Mutations in an antibody Fv directed at a Staphylococcus warneri monooxygenase

The surface covered by the antibody Fv on its target, the antibiotic biosynthesis monooxygenase of Staphylococcus warneri, ran from a helical stretch through a loop and onto a strand. It combined hydrophobic side chains with charged groups and exposed backbone. All structures and binding outcomes described here were computer predictions, not measurements.

Target sequence: MEDKRLFYNQPGVVIKMKAKEGRGQELFDLCLKAKHLEELGIDDPTDWVLCRSDEDNDVLLAFEFFRSDEAKDNHYSKPSTEDETNEIMELLADIPQRIDTHIVYSSETEK

Starting Fv: VH: QVQLVQSGAEVKKPGASVKVSCKASGYTFRDHLIHWVRQAPGQGLEWMGYIFPAFNFIKYNEKFRGKATMTSDTSASTAYMELSSLRSDDTAVYYCARPQGIKKGLAYWGQGTTVTVSS VL: DIVMTQSPSTLSASVGDRVTITCKASQDISDSLAWYQQKPGKAPKLLISDATTLQSGVPSRFSGSGSGTEFTLTISSLQPDDFATYFCQQNYNFPYTFGQGTKLEIK

Predicted starting complex, target first:
């Protein structure tokens, strides 16, 4: 069952979210809760990291990595629950930005 | 320039379904919300909901939950709305529209799709 | 649901007139209000976002004011192109709702 982690050409996404002024902690807590509630599935990220911007406490960056391009596409094609969508979207000041990536180097693969 | 082009007019019998398409161009499709708004003949505007393609976030006006199903195809830069179990009071023009931002006005509109339901 | 009530429902005016259309929300919506213009057979056109912010390309004779529960759209000197139906819309809370519309007719 050992999944590969942080390998060359692994697909991922970088998500930038900006909360309404002063609501960055609420957004972070909500995103963290949502990630901890995800089940282990073939389409879910193998690794994920949530970061707060030091320059703006209301900015959150998420880094996600997927088993394949198909897994990534399937993951983002699933409908979100109405309650989850409402909570996240109501905290945002701007539309989230999504940047799709592929790993070009990872020190993990040097092991 | 941002453009939303909708599928053509439809005439349906009660009980049927219809799927309206909204093809977007002039911007990165997945990065913006698509709202659906209807207008019955001689009536005002009614918000039906939105879809955010990048994350497949969907919000329905509860009045249309179960009636409308919103989907999108990012590879085709196209949003869809399917109306099921059509009734005569579903007769309306259906618009897709894109806002300027998450809680901003609807700056860009499709031309509208007339759906007529008659027995 | 937040009810948006426009007044008047119909307004007759002449070219050159100053006209005011009012929109009242059933609860405080801060400045989360947009104004639209619609001509027969056409899609609505956004005039104003956030109660007061004029959309790019909209003539400066259009202005919006208000916050909380009462909002106005003003056309300072009515032009022939301005005869249309006008709608307000709140986007403060779900479901987003429109006013019933104000038809602006030539006198």
């Amino acid at each position: 069952m050992e999944d590969k982690r942080l390998f060359y050409n692994q697909p991922g996404v970088v998500i930038k979210m900006k909360a309404k002024e002063g609501r960055g902690q609420e957004l972070f807590d909500l995103c963290l809760k949502a990630k901890h509630l995800e089940e282990l599935g073939i389409d879910d990220p193998t690794d994920w990291v949530l970061c707060r911007s030091d320059e703006d406490n209301d900015v959150l960056l998420a880094f996600e990595f997927f088993r394949s391009d198909e897994a990534k596409d399937n993951h983002y094609s699933k409908p979100s629950t109405e309650d989850e969508t409402n909570e996240i979207m109501e905290l945002l000041a701007d539309i989230p930005q999504r940047i799709d990536t592929h790993i070009v180097y990872s020190s993990e693969t040097e092991k | 320039q941002v453009q939303l082009v909708q599928s053509g007019a439809e005439v349906k019998k009660p009980g049927a379904s219809v799927k309206v398409s909204c093809k977007a161009s002039g911007y990165t499709f997945r990065d913006h919300l698509i709202h659906w708004v209807r207008q019955a003949p001689g009536q005002g505007l009614e918000w039906m909901g939105y879809i955010f393609p990048a994350f497949n976030f969907i919000k329905y006006n509860e009045k249309f939950r179960g009636k409308a199903t919103m989907t999108s195809d990012t590879s085709a830069s196209t949003a869809y709305m399917e109306l099921s179990s059509l009734r005569s009071d579903d007769t309306a023009v259906y618009y897709c529209a894109r806002p300027q931002g998450i809680k901003k006005g609807l700056a860009y509109w499709g031309q509208g799709t007339t759906v007529t339901v008659s027995s | 649901d937040i009810v948006m009530t426009q007044s008047p429902s119909t307004l007759s005016a002449s070219v050159g007139d100053r006209v005011t259309i009012t929109c009242k929300a059933s609860q405080d919506i801060s400045d989360s209000l947009a104004w639209y213009q619609q001509k027969p057979g056409k899609a609505p056109k956004l005039l104003i976002s956030d109660a007061t912010t004029l959309q790019s390309g909209v003539p400066s004779r259009f202005s919006g004011s208000g916050s909380g529960t009462e909002f106005t759209l003003t056309i300072s000197s009515l032009q022939p192109d301005d005869f249309a139906t006008y709608f307000c819309q709140q986007n403060y809370n779900f479901p987003y709702t429109f006013g019933q519309g104000t038809k602006l007719e030539i006198k």

Residues were numbered sequentially along each chain, without an antibody numbering scheme. Binder residues are marked VH or VL, and unmarked residues belong to the target. Each mutation was made on the template, meaning the best design up to that point.

The first trial made VH N56->P in CDR-H2, where the asparagine lay against S77 and hydrogen bonded to the backbone of S77 and K78. The modelled interaction was essentially unchanged, and the starting Fv remained the template. Proline rested on P79 and formed a backbone hydrogen bond with S80, so one set of contacts probably compensated for the other.

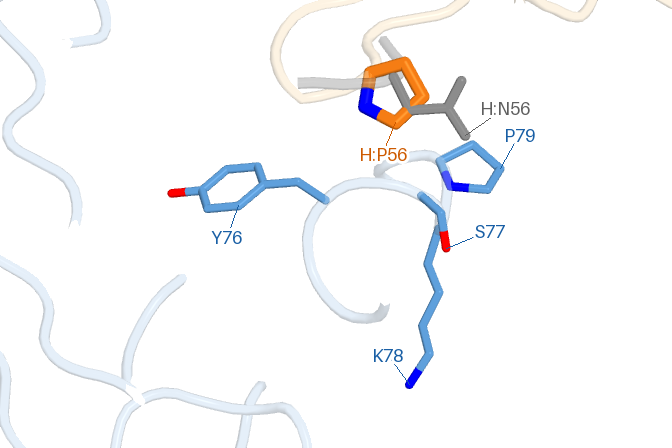
VH N56->P beside target Y76, S77, K78 and P79, with the old side chain in gray, the new one in orange and target residues in blue. Each close-up shows one of several predicted models, with close polar atoms joined by dashes; a bond that most other predictions lack is treated as absent in the text.

Trial 2 replaced the same asparagine, with its bonds to S77 and K78, through VH N56->W. This weakened the modelled interaction, and asparagine was retained. The tryptophan could not be placed reliably, so its contacts were unknown. Its large ring may have been hard to fit where the more compact asparagine and proline were accepted.

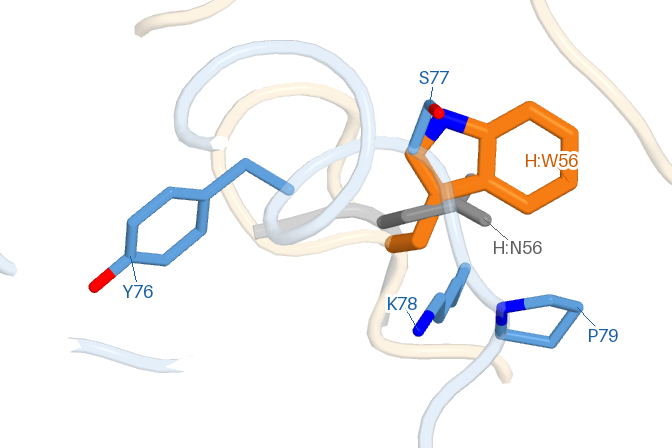
VH N56->W with target Y76, S77, K78 and P79.

In trial 3, VH K59->S changed a CDR-H2 lysine that lay against E82 and N86, forming a salt bridge to the former and a hydrogen bond to the latter. The modelled interaction became stronger, and the mutation entered the template. Serine hydrogen bonded to both residues. A short hydroxyl side chain may have satisfied this polar face of the helix without the cost of immobilizing a long lysine, enough to outweigh the lost salt bridge.

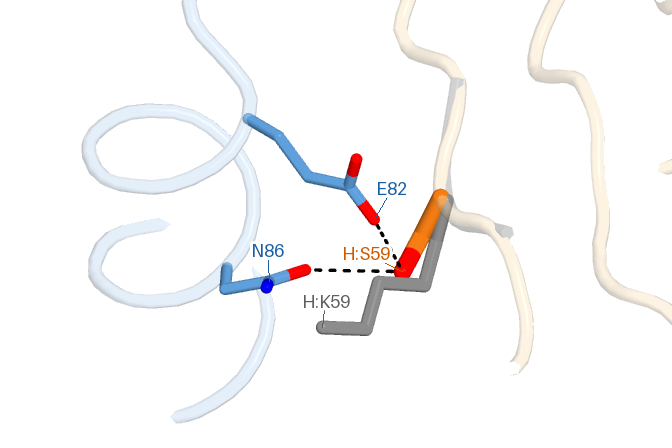
VH K59->S with target E82 and N86.

Trial 4 introduced VH I102->T in CDR-H3, where isoleucine touched M89, L92, D94 and I95. The result was a stronger modelled interaction, and threonine was carried forward alongside VH S59. It contacted Q97 and made a backbone-to-backbone hydrogen bond with I95. Nearby, VH P99 gained contact with I95, VH K103 a salt bridge to D94, and VH K104 a hydrogen bond to the L92 backbone. Losses included the bond from VH R30 to the R98 backbone and the contact of VH F52 with M89. The smaller, more polar residue seemed to let CDR-H3 settle differently along the target loop, with benefits beyond the mutated position.

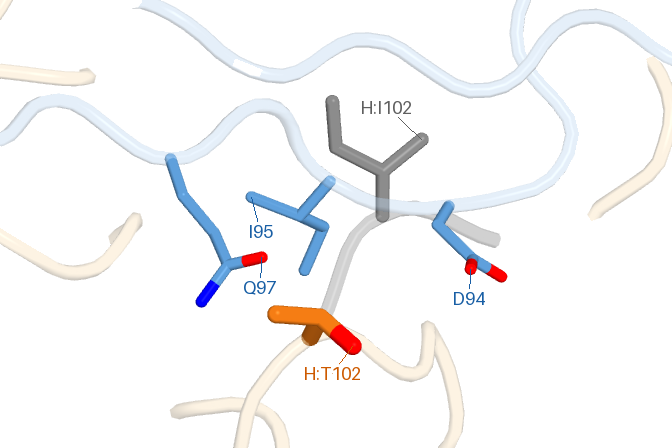
VH I102->T with target D94, I95 and Q97, the old binder superimposed on the new pose.

VH A54->D, in trial 5, altered a CDR-H2 alanine whose backbone hydrogen bonded to R98. The modelled interaction became much weaker, and the mutation was dropped. Aspartate kept that bond, lay against R98 and formed a salt bridge with it, but VH R30 lost both its contact with R98 and its salt bridge to D100. The new charge pair apparently came at the expense of an existing one, and stripping water from the carboxylate may have added to the cost.

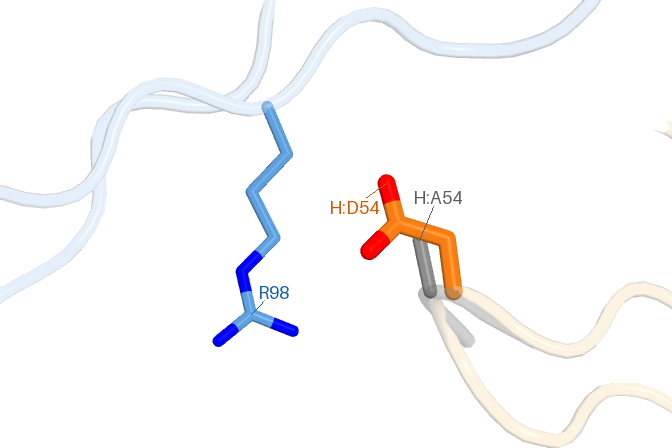
VH A54->D with target R98.

Trial 6 made VH F52->Q, replacing a CDR-H2 ring that rested on I95 and P96. A large weakening of the modelled interaction followed, so phenylalanine stayed. Glutamine touched P96 and hydrogen bonded to its backbone but no longer reached I95, while VH S59 and VH Y60 lost their hydrogen bonds to E82. A polar bond was probably a poor substitute for aromatic cover over this hydrophobic patch.

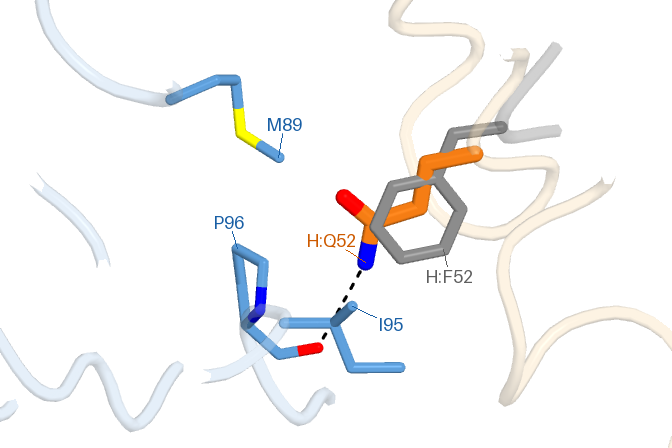
VH F52->Q with target M89, I95 and P96.

In trial 7, VH F57->L changed another CDR-H2 phenylalanine, which spanned S80, T85 and M89. The modelled interaction weakened, and the template was kept. Leucine still met T85 and M89 but missed S80. The contact of VH Y50 with M89 and the bond from VH S59 to E82 also disappeared. Hydrophobic character alone appeared insufficient without the reach of the ring.

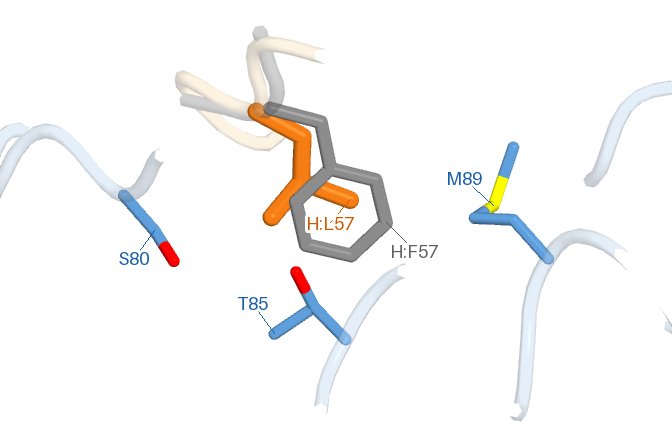
VH F57->L with target S80, T85 and M89.

Trial 8 applied VH T102->K to the threonine that touched Q97 and shared a backbone hydrogen bond with I95. Lysine gave a weaker modelled interaction and was not adopted. The backbone bond survived, but the side chain lay against D94 instead of Q97, without forming a salt bridge. This suggested that a long, charged residue fitted less well than a compact polar one, even beside an acidic partner.

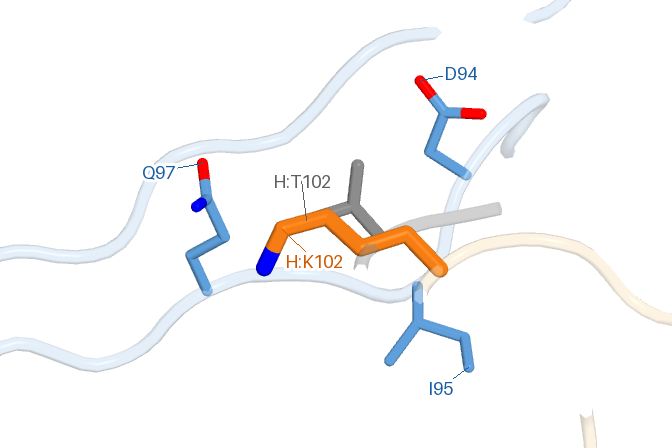
VH T102->K with target D94, I95 and Q97.

Trial 9, VH A54->S, returned to the alanine whose backbone bonded to R98. The modelled interaction was weaker than that of the template, which kept alanine. Serine preserved the backbone bond and added none through its hydroxyl, while VH R30 lost contact with R98. Aspartate had caused that loss too, so a larger, polar side chain here may have disturbed the fit around the target arginine.

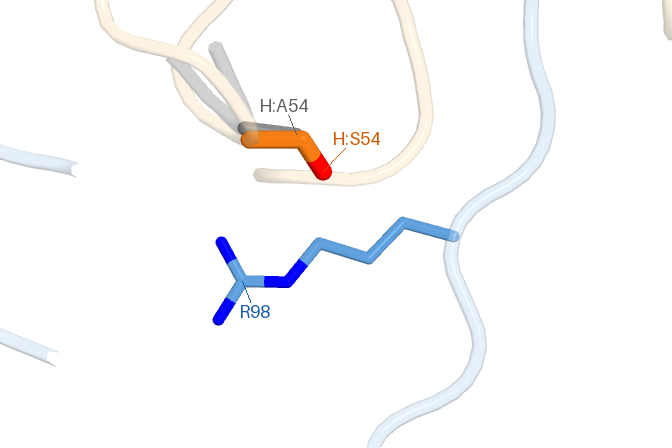
VH A54->S with target R98.

In trial 10, VH F55->M replaced a CDR-H2 ring seated among I15, Y76, P96 and R98. The modelled interaction weakened sharply, and the mutation was discarded. Methionine kept I15, Y76 and P96 but lost R98. Farther away, E82 lost its hydrogen bonds with VH S59 and VH Y60 and its salt bridge with VH R65. The rigid ring may have held CDR-H2 in a position that a flexible chain could not maintain.

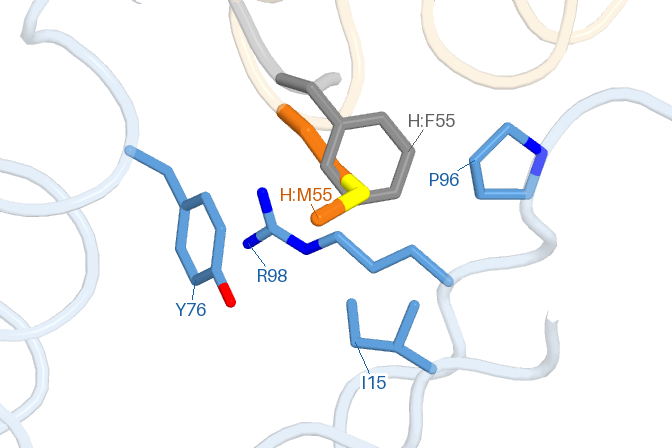
VH F55->M with target I15, Y76, P96 and R98.

Trial 11 made VH P99->L in CDR-H3, where proline lay against I95. The modelled interaction was far weaker, and proline was retained. Leucine found no consistent contact with the target, and VH T102 lost its contact with Q97. Because proline restricts backbone rotation, it probably helped shape the loop as well as providing a hydrophobic surface.

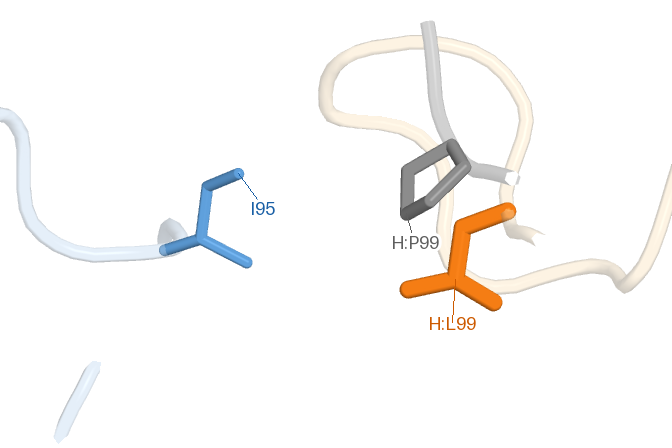
VH P99->L with target I95.

VH L33->M, in trial 12, changed a CDR-H1 leucine that had touched M89 in the starting Fv and touched I95 in the current template. This strengthened the modelled interaction, and VH M33 joined VH S59 and VH T102 in the template. Methionine reached M89 and I95 together. VH T102 gained contact with D94, although VH Y50 lost M89 and VH F55 lost Y76. The longer, unbranched side chain likely helped by bridging the hydrophobic surfaces of the target's helix and loop.

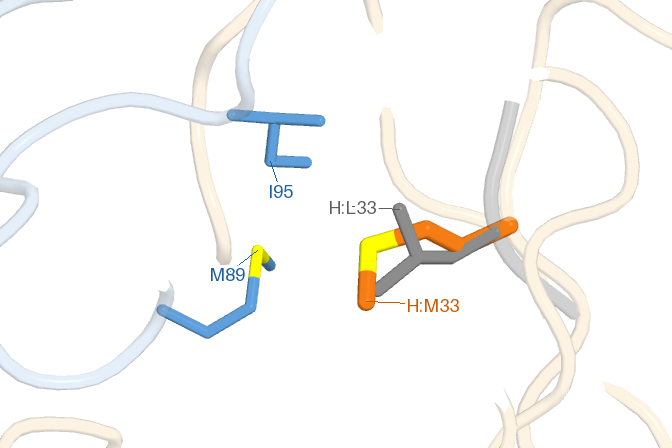
VH L33->M with target M89 and I95.

Trial 13 introduced VH K104->V at the CDR-H3 lysine that hydrogen bonded to the backbone of L92. A much weaker modelled interaction resulted, leaving the template as it was. Valine made no lasting contact with the target. Its short, nonpolar side chain cannot donate a hydrogen bond to a backbone carbonyl, so the loop probably lost an anchor.

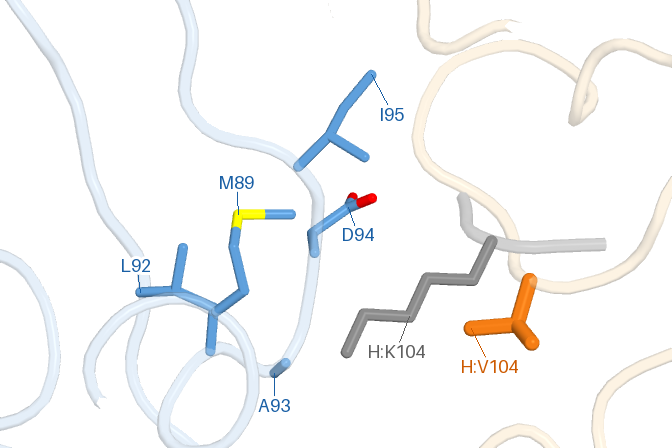
VH K104->V with target M89, L92, A93, D94 and I95.

In trial 14, VH F55->I replaced the ring that now contacted I15, P96 and R98. The modelled interaction weakened greatly, and phenylalanine remained. Isoleucine touched only P96, and a new contact between VH F57 and I88 did not make up the difference. Together with the methionine result, this suggested that the site depended on the size and flat shape of the aromatic ring.

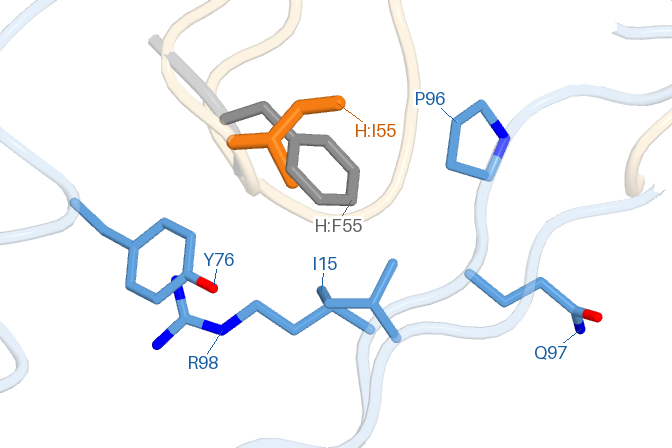
VH F55->I with target I15, Y76, P96, Q97 and R98.

Trial 15 made VL N93->I in CDR-L3, where asparagine hydrogen bonded to K20 and lay against E90. The strength of the modelled interaction stayed about the same, and the mutation was not carried forward. Isoleucine kept the E90 contact and lost the bond to K20, while VH K104 gained contact with I95. Either that bond contributed little or the new contact offset its loss.

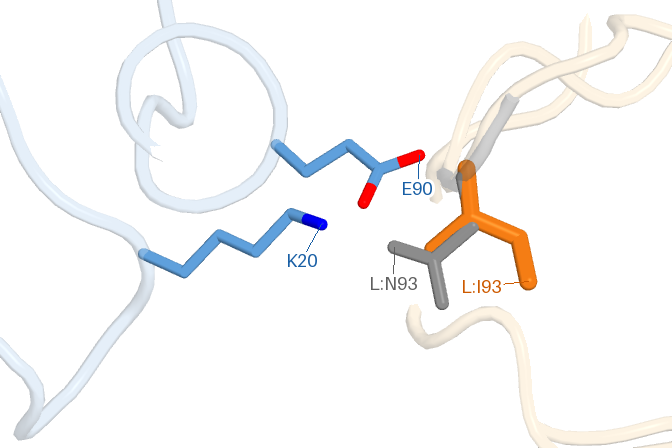
VL N93->I with target K20 and E90.

Trial 16, VH T102->N, changed the threonine that now touched D94 and Q97 besides sharing a backbone bond with I95. No clear change appeared in the modelled interaction, so threonine stayed. Asparagine reproduced all of these contacts. Set beside isoleucine and lysine, neither of which touched Q97, it pointed to a preference for a small, uncharged polar residue.

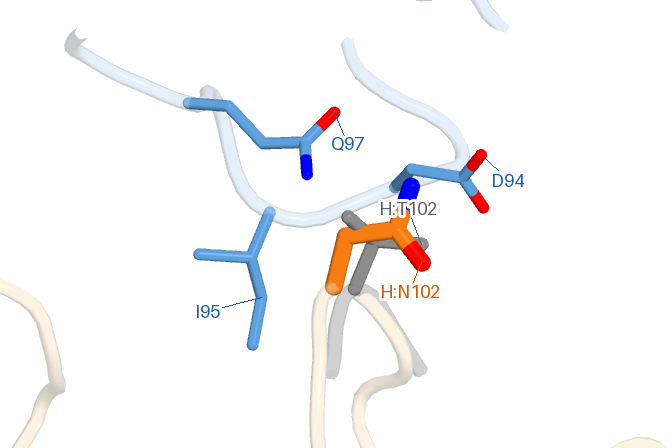
VH T102->N with target D94, I95 and Q97.

In trial 17, VL F94->H altered a CDR-L3 phenylalanine that rested on N86, M89 and E90 and bonded to E90 through its backbone. The modelled interaction held roughly steady, and the template was retained. Histidine kept the backbone bond and the contacts with N86 and E90, adding hydrogen bonds to both. It lost M89, however, and VH S59 lost its hold on E82. The gains and losses plausibly cancelled.

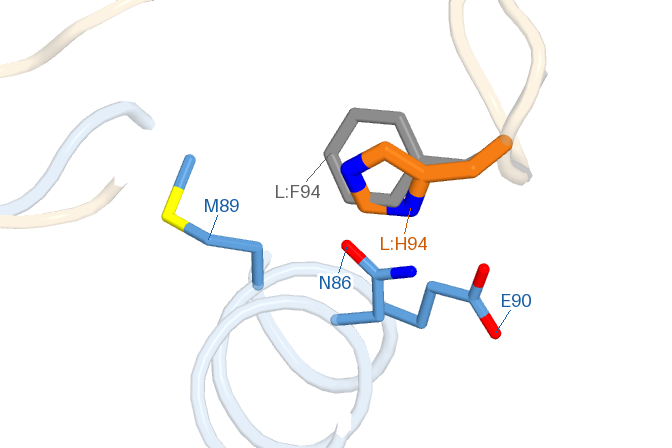
VL F94->H with target N86, M89 and E90.

The best design overall was the template established in trial 12, carrying VH L33->M, VH K59->S and VH I102->T. Its modelled interaction was much stronger than that of the starting Fv, and its interface was predicted with confidence.

Final Fv: VH: QVQLVQSGAEVKKPGASVKVSCKASGYTFRDHMIHWVRQAPGQGLEWMGYIFPAFNFISYNEKFRGKATMTSDTSASTAYMELSSLRSDDTAVYYCARPQGTKKGLAYWGQGTTVTVSS VL: DIVMTQSPSTLSASVGDRVTITCKASQDISDSLAWYQQKPGKAPKLLISDATTLQSGVPSRFSGSGSGTEFTLTISSLQPDDFATYFCQQNYNFPYTFGQGTKLEIK

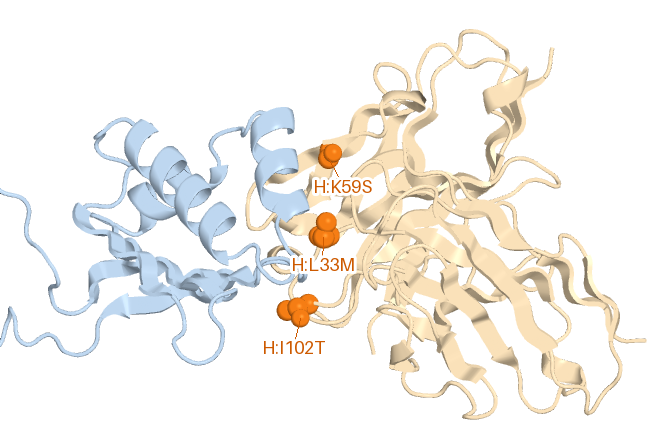
The whole final complex, with the target in pale blue, the binder in pale orange and the side chains changed by VH L33->M, VH K59->S and VH I102->T as orange spheres.

Taken together, the predictions favored a binder that covered the target's hydrophobic residues with closely fitting side chains. Phenylalanine was preferred at VH 52 over I95 and P96, at VH 55 against I15, P96 and R98, and at VH 57 along S80, T85 and M89. Methionine at VH 33 linked M89 to I95, and proline at VH 99 added cover on I95. Around this core, the predictions favored serine at VH 59 for E82 and N86, a small neutral polar residue such as threonine or asparagine at VH 102, lysine at VH 104 for the L92 backbone, and alanine at VH 54 beside R98. Salt bridges from VH R30 to D100 and from VH R65 to E82 persisted in the final model, though neither arginine was mutated. VH 56, VL 93 and VL 94 each tolerated a substitution without benefit.

The predictions disfavored replacing the CDR-H2 rings with nonaromatic side chains, putting aspartate or serine at VH 54, tryptophan at VH 56, or isoleucine or lysine at VH 102, and exchanging VH P99 or VH K104 for a branched hydrophobic residue. An added salt bridge or hydrogen bond was not enough to improve predicted binding when it came at the cost of important existing contacts.